# Editing a nanobody against a YdhG-like protein

The target is a YdhG-like domain-containing protein from Armatimonadota.

Target sequence: MRAEPAKTVDEYISQIQSEESRKALESLRIIIRSEIPEAQEVISYGIPTFKFYGMLVSFAAFKNHCSLFPGHTVAEFEKQLSGYKTSKGTIQFLPEDPLPESLVRAIVRRRSQENRQAYEAKNVKISPVEGNPQ

Starting nanobody (VHH), numbered sequentially along the chain: QVQLVETGGGSVQAGDSLTLSCAASERTDNIFSVGWYRQVPGKEREPVAALILIDGSTNYADSVEGRFTISRDNAKNTMYLRMSSLKPEDTAVYYCAAARPGGSLGTTKYWGQGTQVTVSS

In silico complex, binder last:
Amino acid sequence: MRAEPAKTVDEYISQIQSEESRKALESLRIIIRSEIPEAQEVISYGIPTFKFYGMLVSFAAFKNHCSLFPGHTVAEFEKQLSGYKTSKGTIQFLPEDPLPESLVRAIVRRRSQENRQAYEAKNVKISPVEGNPQ
Amino acid sequence: QVQLVETGGGSVQAGDSLTLSCAASERTDNIFSVGWYRQVPGKEREPVAALILIDGSTNYADSVEGRFTISRDNAKNTMYLRMSSLKPEDTAVYYCAAARPGGSLGTTKYWGQGTQVTVSS
């Protein structure tokens, strides 16, 4: 019998048996939350996801590794990610060899800037009183 | 329980194109990724293409990159594999798969029953 899908990030992390993976994901969660305190924390597609003017980043633990899902920004950090296995929207890492905090912050900051800029470009011709769509 | 049904298989000539479809029986709100695998008799099932649903990123086996395209129609719960420039080496049973993160239990996968693709030289 497989585990039920988590409905909150707390539930997701509590279901992880590997201590190393739990610590790695909680560390990511703390870093992201401190970098963008306004970001909304949800479960999307079955995994922890932060939203800030749209999709910010997601992360997950798997049997043999953890992943950060920053989307297209993987390509922009190719040099800094040379020690990690990557694909077009995914950065894989071992729990015992986590991404450097400064790199995680840089990735998240880039994502937040892109999201905000995209929102502003979409809404630049809209009255200031319309407010932030949520 | 999610059931996956592949359609679109058949016999074609080398150089032809073919599109496979995979329909899901239920909503797939907690599905992390979908993909296509293939199996030649006597060999292990191998990955062909994958689509990560949360960001739309795709991965392809080296042998099919540039020729095959995976896509999804969210409204219809249907995934596609468009295969162009087919080669006899692409002959196999093609399976669609959907994966759900299982936390500490690992990733749970759901498989279709397969559809045959035969490419004649």
């Amino acid at each position: 019998m497989r585990a039920e899908p988590a409905k909150t990030v707390d539930e997701y992390i509590s279901q992880i048996q590997s201590e190393e993976s739990r610590k790695a994901l909680e560390s990511l969660r703390i870093i992201i939350r401190s970098e963008i305190p306004e970001a909304q924390e949800v479960i999307s597609y079955g995994i922890p996801t932060f939203k800030f003017y749209g999709m910010l980043v997601s992360f997950a633990a798997f049997k043999n590794h953890c992943s950060l899902f920053p989307g297209h920004t993987v390509a922009e950090f190719e040099k800094q990610l040379s020690g990690y296995k990557t694909s077009k929207g995914t950065i894989q890492f071992l729990p015992e060899d986590p991404l450097p905090e400064s790199l995680v912050r840089a990735i998240v900051r880039r994502r937040s800037q892109e999201n905000r800029q995209a929102y502003e470009a979409k809404n630049v011709k809209i009255s200031p009183v319309e407010g932030n769509p949520q | 329980q999610v059931q996956l049904v592949e359609t679109g298989g058949g016999s074609v000539q080398a150089g032809d194109s073919l599109t496979l479809s995979c329909a899901a029986s239920e909503r797939t709100d907690n599905i992390f990724s979908v993909g296509w695998y293939r199996q030649v008799p006597g060999k292990e099932r191998e990955p062909v293409a994958a689509l990560i649903l949360i960001d739309g990123s795709t991965n392809y086996a080296d042998s099919v990159e540039g020729r095959f395209t995976i896509s999804r129609d969210n409204a219809k719960n249907t995934m596609y594999l468009r295969m162009s420039s087919l080669k006899p080496e692409d002959t196999a049973v093609y399976y669609c798969a959907a994966a759900r993160p299982g936390g500490s239990l690992g990733t749970t996968k759901y498989w279709g029953q397969g559809t045959q693709v035969t490419v004649s030289s």

All structures and outcomes here are computed predictions about the interface, not measurements.

## F32Y

What happens when binder F32, in CDR1, gains a hydroxyl and becomes tyrosine?

Result: F32Y scores below the starting design, which remains the running best. Neither version can be placed reliably on the target, so there are no contacts to explain the difference.

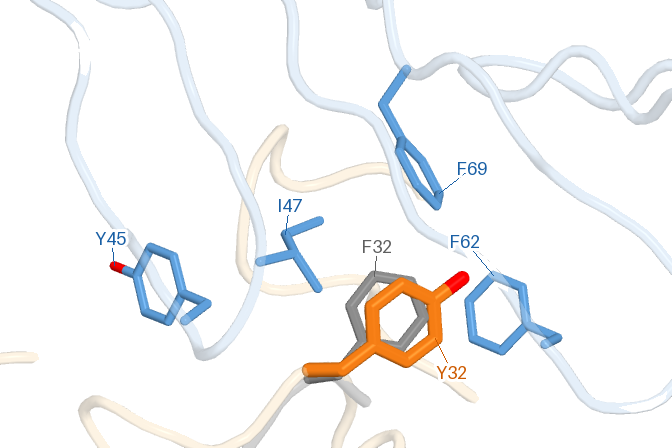
Binder edit F32Y, with the old side chain in gray, the new one in orange, and target Y45, I47, F62 and F69 in blue. Dashes in these pictures mark polar contacts in a single prediction; the text follows the consensus of the predictions, so the two can differ.

## I52L

Does it matter whether binder position 52, in CDR2, holds isoleucine or its isomer leucine?

Result: The predicted effect of I52L is positive, and this mutant becomes the running best. The nanobody now takes up a well-defined position, with L52 against target F69. Leucine branches one carbon farther from the backbone than isoleucine, which may fit this aromatic surface better.

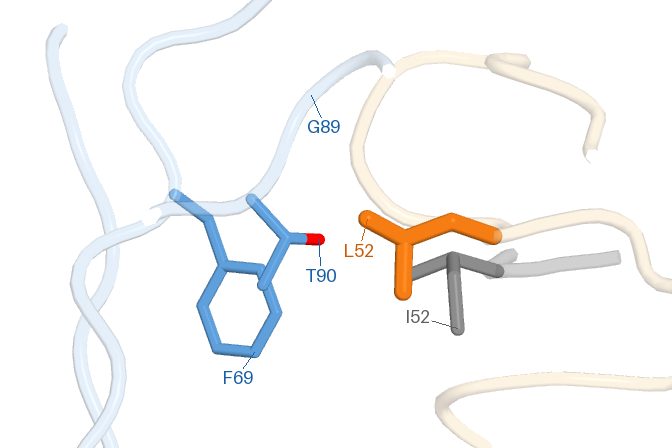
Binder edit I52L with target F69, G89 and T90.

## L53W

How does the design respond to tryptophan in place of the next CDR2 residue, L53?

Result: L53W is expected to reduce affinity greatly, so L53 stays. The leucine rests against target Y45, whereas the mutant has no dependable placement. An indole could in principle stack on a tyrosine, but it may be too bulky for this spot.

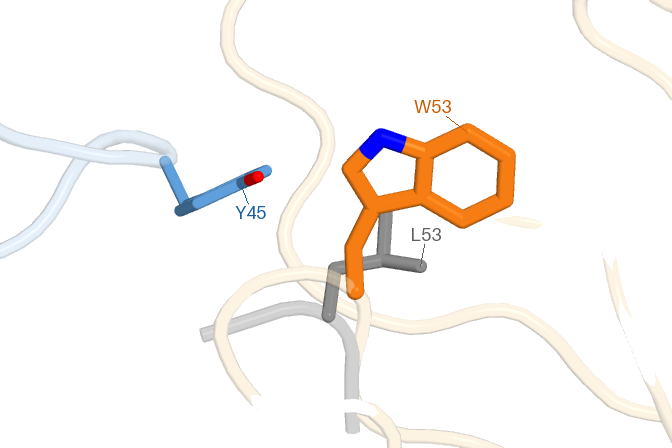
Binder edit L53W beside target Y45, with the mutant laid onto the earlier design's pose.

## I54F

What follows from exchanging the aliphatic I54 of CDR2 for phenylalanine?

Result: I54F scores far below the running best and is dropped. Binder I54 nestles against target S44, Y45 and M55, and with phenylalanine the arrangement of the complex becomes uncertain. Both side chains are hydrophobic, so the likely problem is the length and flatness of the ring.

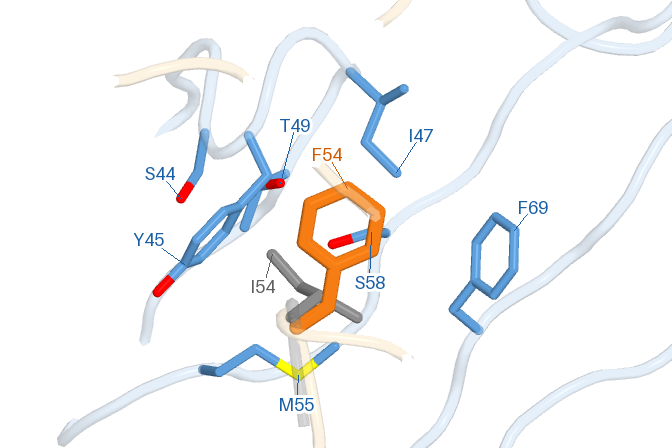
Binder edit I54F, overlaid on the earlier design's pose, among target residues including S44, Y45 and M55.

## F32M

How does a flexible methionine compare with the ring of binder F32?

Result: The F32M mutant is expected to be a weaker binder, and F32 is kept. Phenylalanine touches target Y45 and F62, while methionine keeps F62 and trades Y45 for I47. A new hydrogen bond from binder N59 to target S87 does not make up the difference. Together with F32Y, this suggests a preference for a ring without a polar tip.

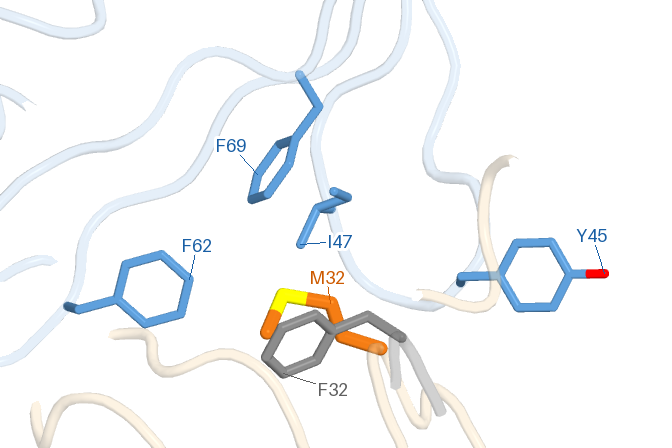
Binder edit F32M with target Y45, I47, F62 and F69.

## L105T

What is the effect of a smaller, polar threonine in place of L105 in CDR3?

Result: L105T is expected to enhance affinity and joins I52L in the running best. Both side chains only graze target F62 and K63, but elsewhere binder F32 gains contact with target I47. Leucine seems to bury little of its hydrophobic surface here, and a small polar residue may let the loop settle more comfortably.

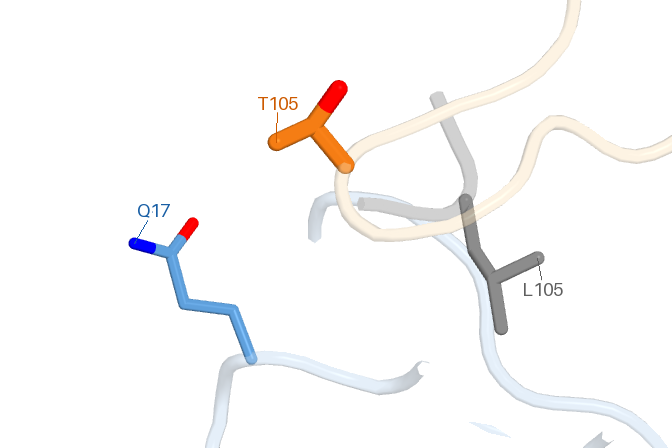
Binder edit L105T near target Q17, with the old binder laid onto the new pose.

## S57V

Binder S57 lies in CDR2. What happens when it becomes valine?

Result: S57V is superior by the score and is carried forward. Serine touches target K88 and hydrogen-bonds to its backbone. Valine gives up that bond but lies against target G71 and H72 as well as K88, while binder D55 shifts from target G71 to M55. The broader packing plausibly outweighs a hydrogen bond that water could also supply.

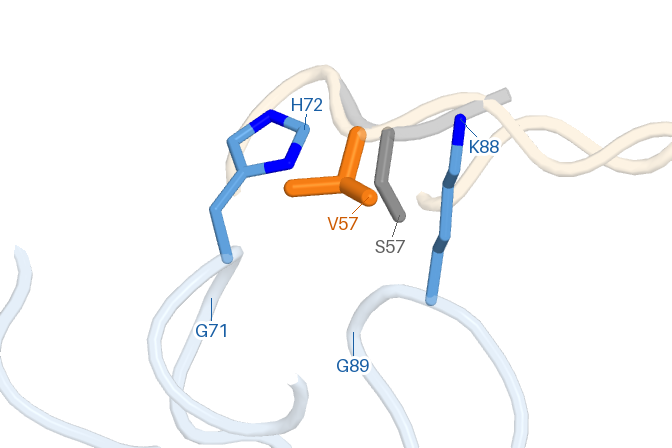
Binder edit S57V with target G71, H72, K88 and G89.

## L52R

How does arginine fare at binder position 52?

Result: The predicted effect of L52R is strongly negative, and leucine is retained. In the running best, L52 sits against target F69 and G89, but the mutant finds no convincing way to dock. A long, charged side chain is probably costly to bury on this largely nonpolar patch.

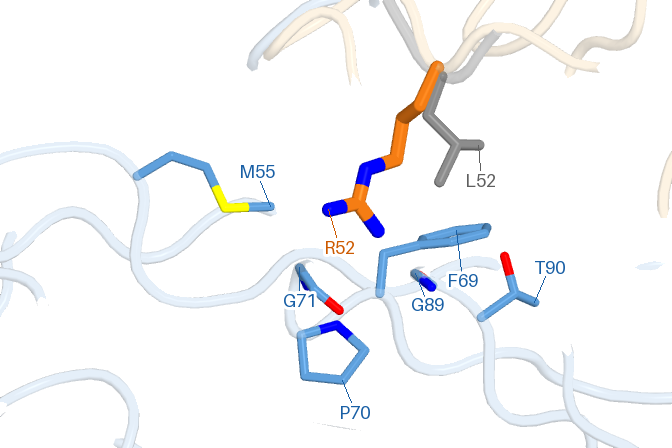
Binder edit L52R, superimposed on the earlier design's pose, with target residues including F69, G89 and T90.

## G106W

What comes of replacing G106 in CDR3 with tryptophan, the largest residue?

Result: G106W is inferior by the score and is not kept. The glycine backbone hydrogen-bonds to target Y12, whereas tryptophan leans on target Q15, I16 and A61. Binder T105 gains a backbone hydrogen bond with target K63, and binder S104 loses its own with target Q17. The loop appears to rearrange around the indole, giving up more than the added packing returns.

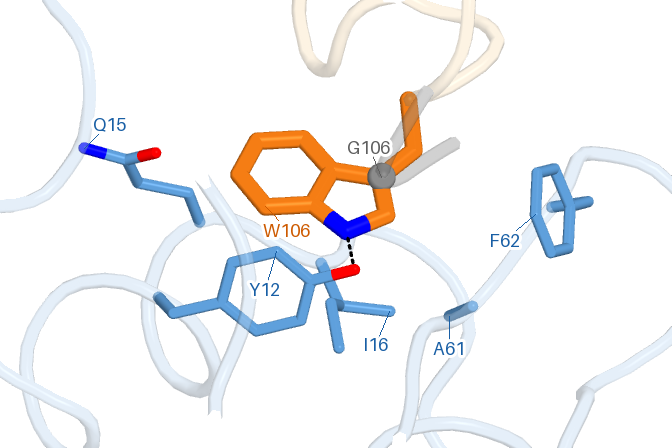
Binder edit G106W with target Y12, Q15, I16, A61 and F62.

## P101R

What happens if the rigid P101 of CDR3 gives way to arginine?

Result: P101R is expected to make a much weaker binder, so the running best is unchanged. Proline lies against target G46 and I47, and the mutant cannot be positioned with any certainty. The loop may pass too close to the target here to accommodate a long, charged side chain.

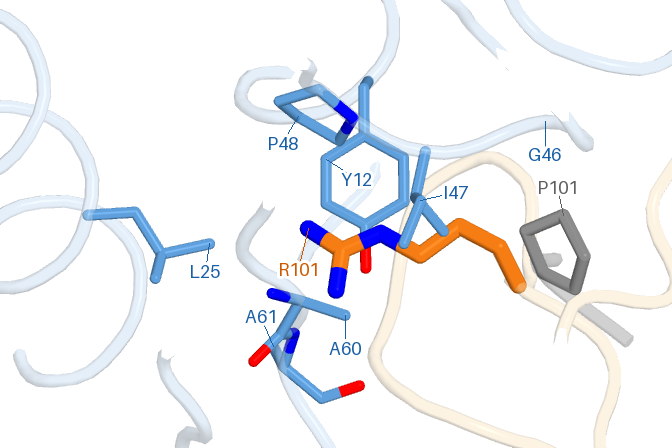
Binder edit P101R, laid onto the earlier design's pose, with target residues including Y12, G46, I47 and P48.

## E26M

How does swapping the acidic E26 of CDR1 for methionine affect the design?

Result: E26M scores about level with the running best and is not adopted. Neither residue keeps up a contact with the target, which probably explains why removing the charge matters so little.

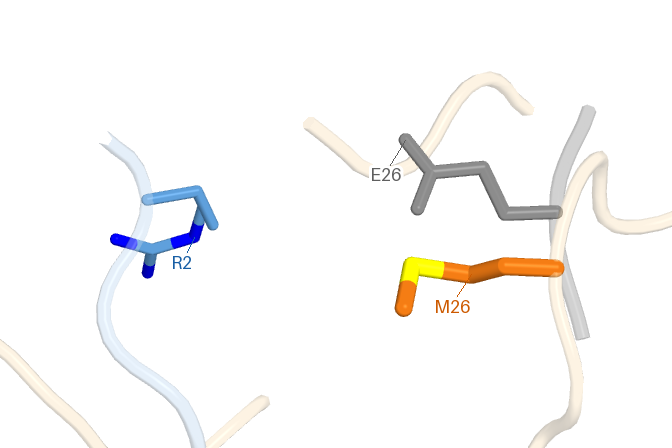
Binder edit E26M with target R2.

## T107D

What does a negatively charged aspartate do in place of T107 in CDR3?

Result: The predicted effect of T107D is roughly neutral, and T107 stays. Threonine touches target F62 and hydrogen-bonds to the backbone of target A61 through both its backbone and its side chain. Aspartate keeps only the F62 contact. Binder F32 and T105 also lose touch with target I47 and K63, respectively, and binder G106 loses its bond to target Y12. These losses leave the level outcome unexplained.

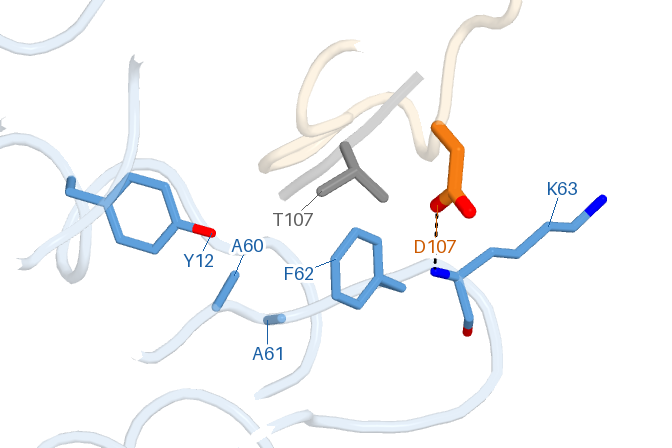
Binder edit T107D with target Y12, A60, A61, F62 and K63.

## P101G

What happens if binder P101 gives way to glycine?

Result: P101G scores far above the running best and takes its place. Where proline presses on target G46 and I47, glycine only brushes those residues and Y45, so extra packing at this position does not explain the gain. Removing the ring may relieve crowding or allow backbone angles that proline forbids. Since arginine also removes the ring yet fares badly, glycine's tiny size or unusual freedom seems to be what counts.

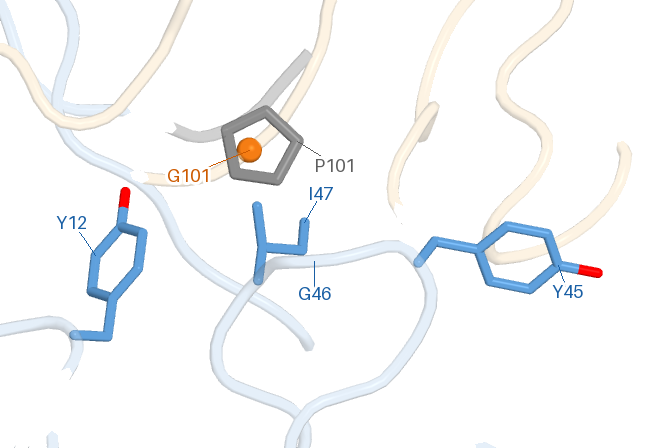
Binder edit P101G with target Y12, Y45, G46 and I47.

## G103N

How does the design fare with asparagine replacing G103 in CDR3?

Result: A large drop in affinity is predicted for G103N, and glycine is retained. G103 skims target A3, Q15 and I16, while asparagine settles against Q15. Binder G102 gains a backbone hydrogen bond to target Y12, but binder G106 loses its own. Also gone are the bond from binder S104 to target Q17 and the contact of binder F32 with target Y45. A side chain here seems to displace the loop, with effects reaching CDR1.

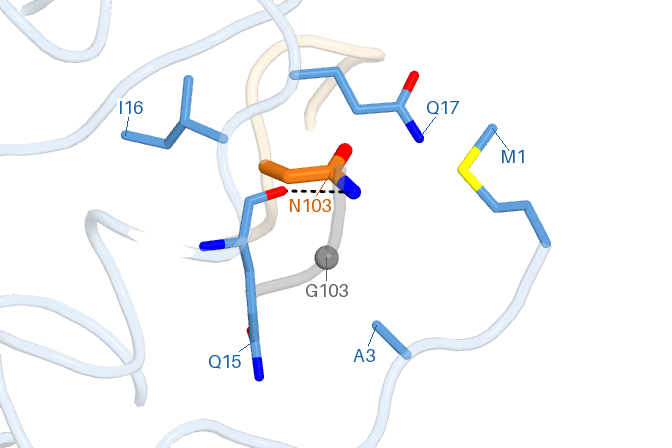
Binder edit G103N with target M1, A3, Q15, I16 and Q17.

## T105S

What is the effect of trimming a methyl group from binder T105 to leave serine?

Result: T105S is expected to leave affinity about the same, so T105 remains. Both residues make only glancing contact with target A61, F62 and K63. This fits the idea that a small polar residue suits the position, with the methyl group adding little.

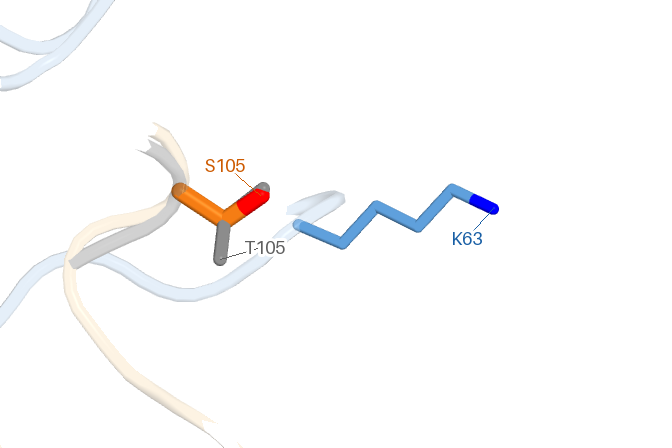
Binder edit T105S with target K63.

## I52L, S57V, P101G and L105T together

The best design overall carries these four edits. It scores far above the starting design, and its interface is predicted with confidence.

Final sequence: QVQLVETGGGSVQAGDSLTLSCAASERTDNIFSVGWYRQVPGKEREPVAALLLIDGVTNYADSVEGRFTISRDNAKNTMYLRMSSLKPEDTAVYYCAAARGGGSTGTTKYWGQGTQVTVSS

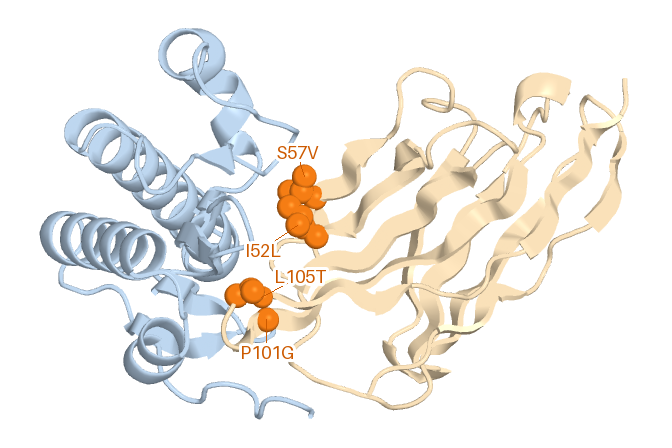
The whole final complex, with the target in pale blue, the binder in pale orange, and side chains that differ from the start as orange spheres.

## What this target wants from a binder

The predictions favor closely fitted hydrophobic side chains over the target surface formed by Y45, I47, M55, F62 and F69. Binder F32, L52, L53 and I54 carry this packing. Phenylalanine is preferred to tyrosine or methionine at 32, and leucine to isoleucine or arginine at 52. At 53 and 54, the aliphatic residues do far better than the larger aromatics tried. Nearby, valine is favored over serine at binder position 57, against target G71, H72 and K88, while binder N59 hydrogen-bonds to the K88 backbone.

In CDR3, the predictions favor small residues: glycine at 101, 103 and 106, and threonine or serine at 105. These probably let the loop approach closely enough to use its backbone, through which binder S104, G106 and T107 hydrogen-bond to target Q17, Y12 and A61, respectively. Binder R100 adds a bond to the backbone of target A3, though no mutant tests it directly. Binder positions 26 and 107 tolerate the edits tried.

The edits to avoid, by these predictions, are arginine at binder 52 or 101, bulky rings at 53 or 54, and added bulk at 103 or 106. Shape and room for the backbone appear to matter more to this target than simply adding contacts.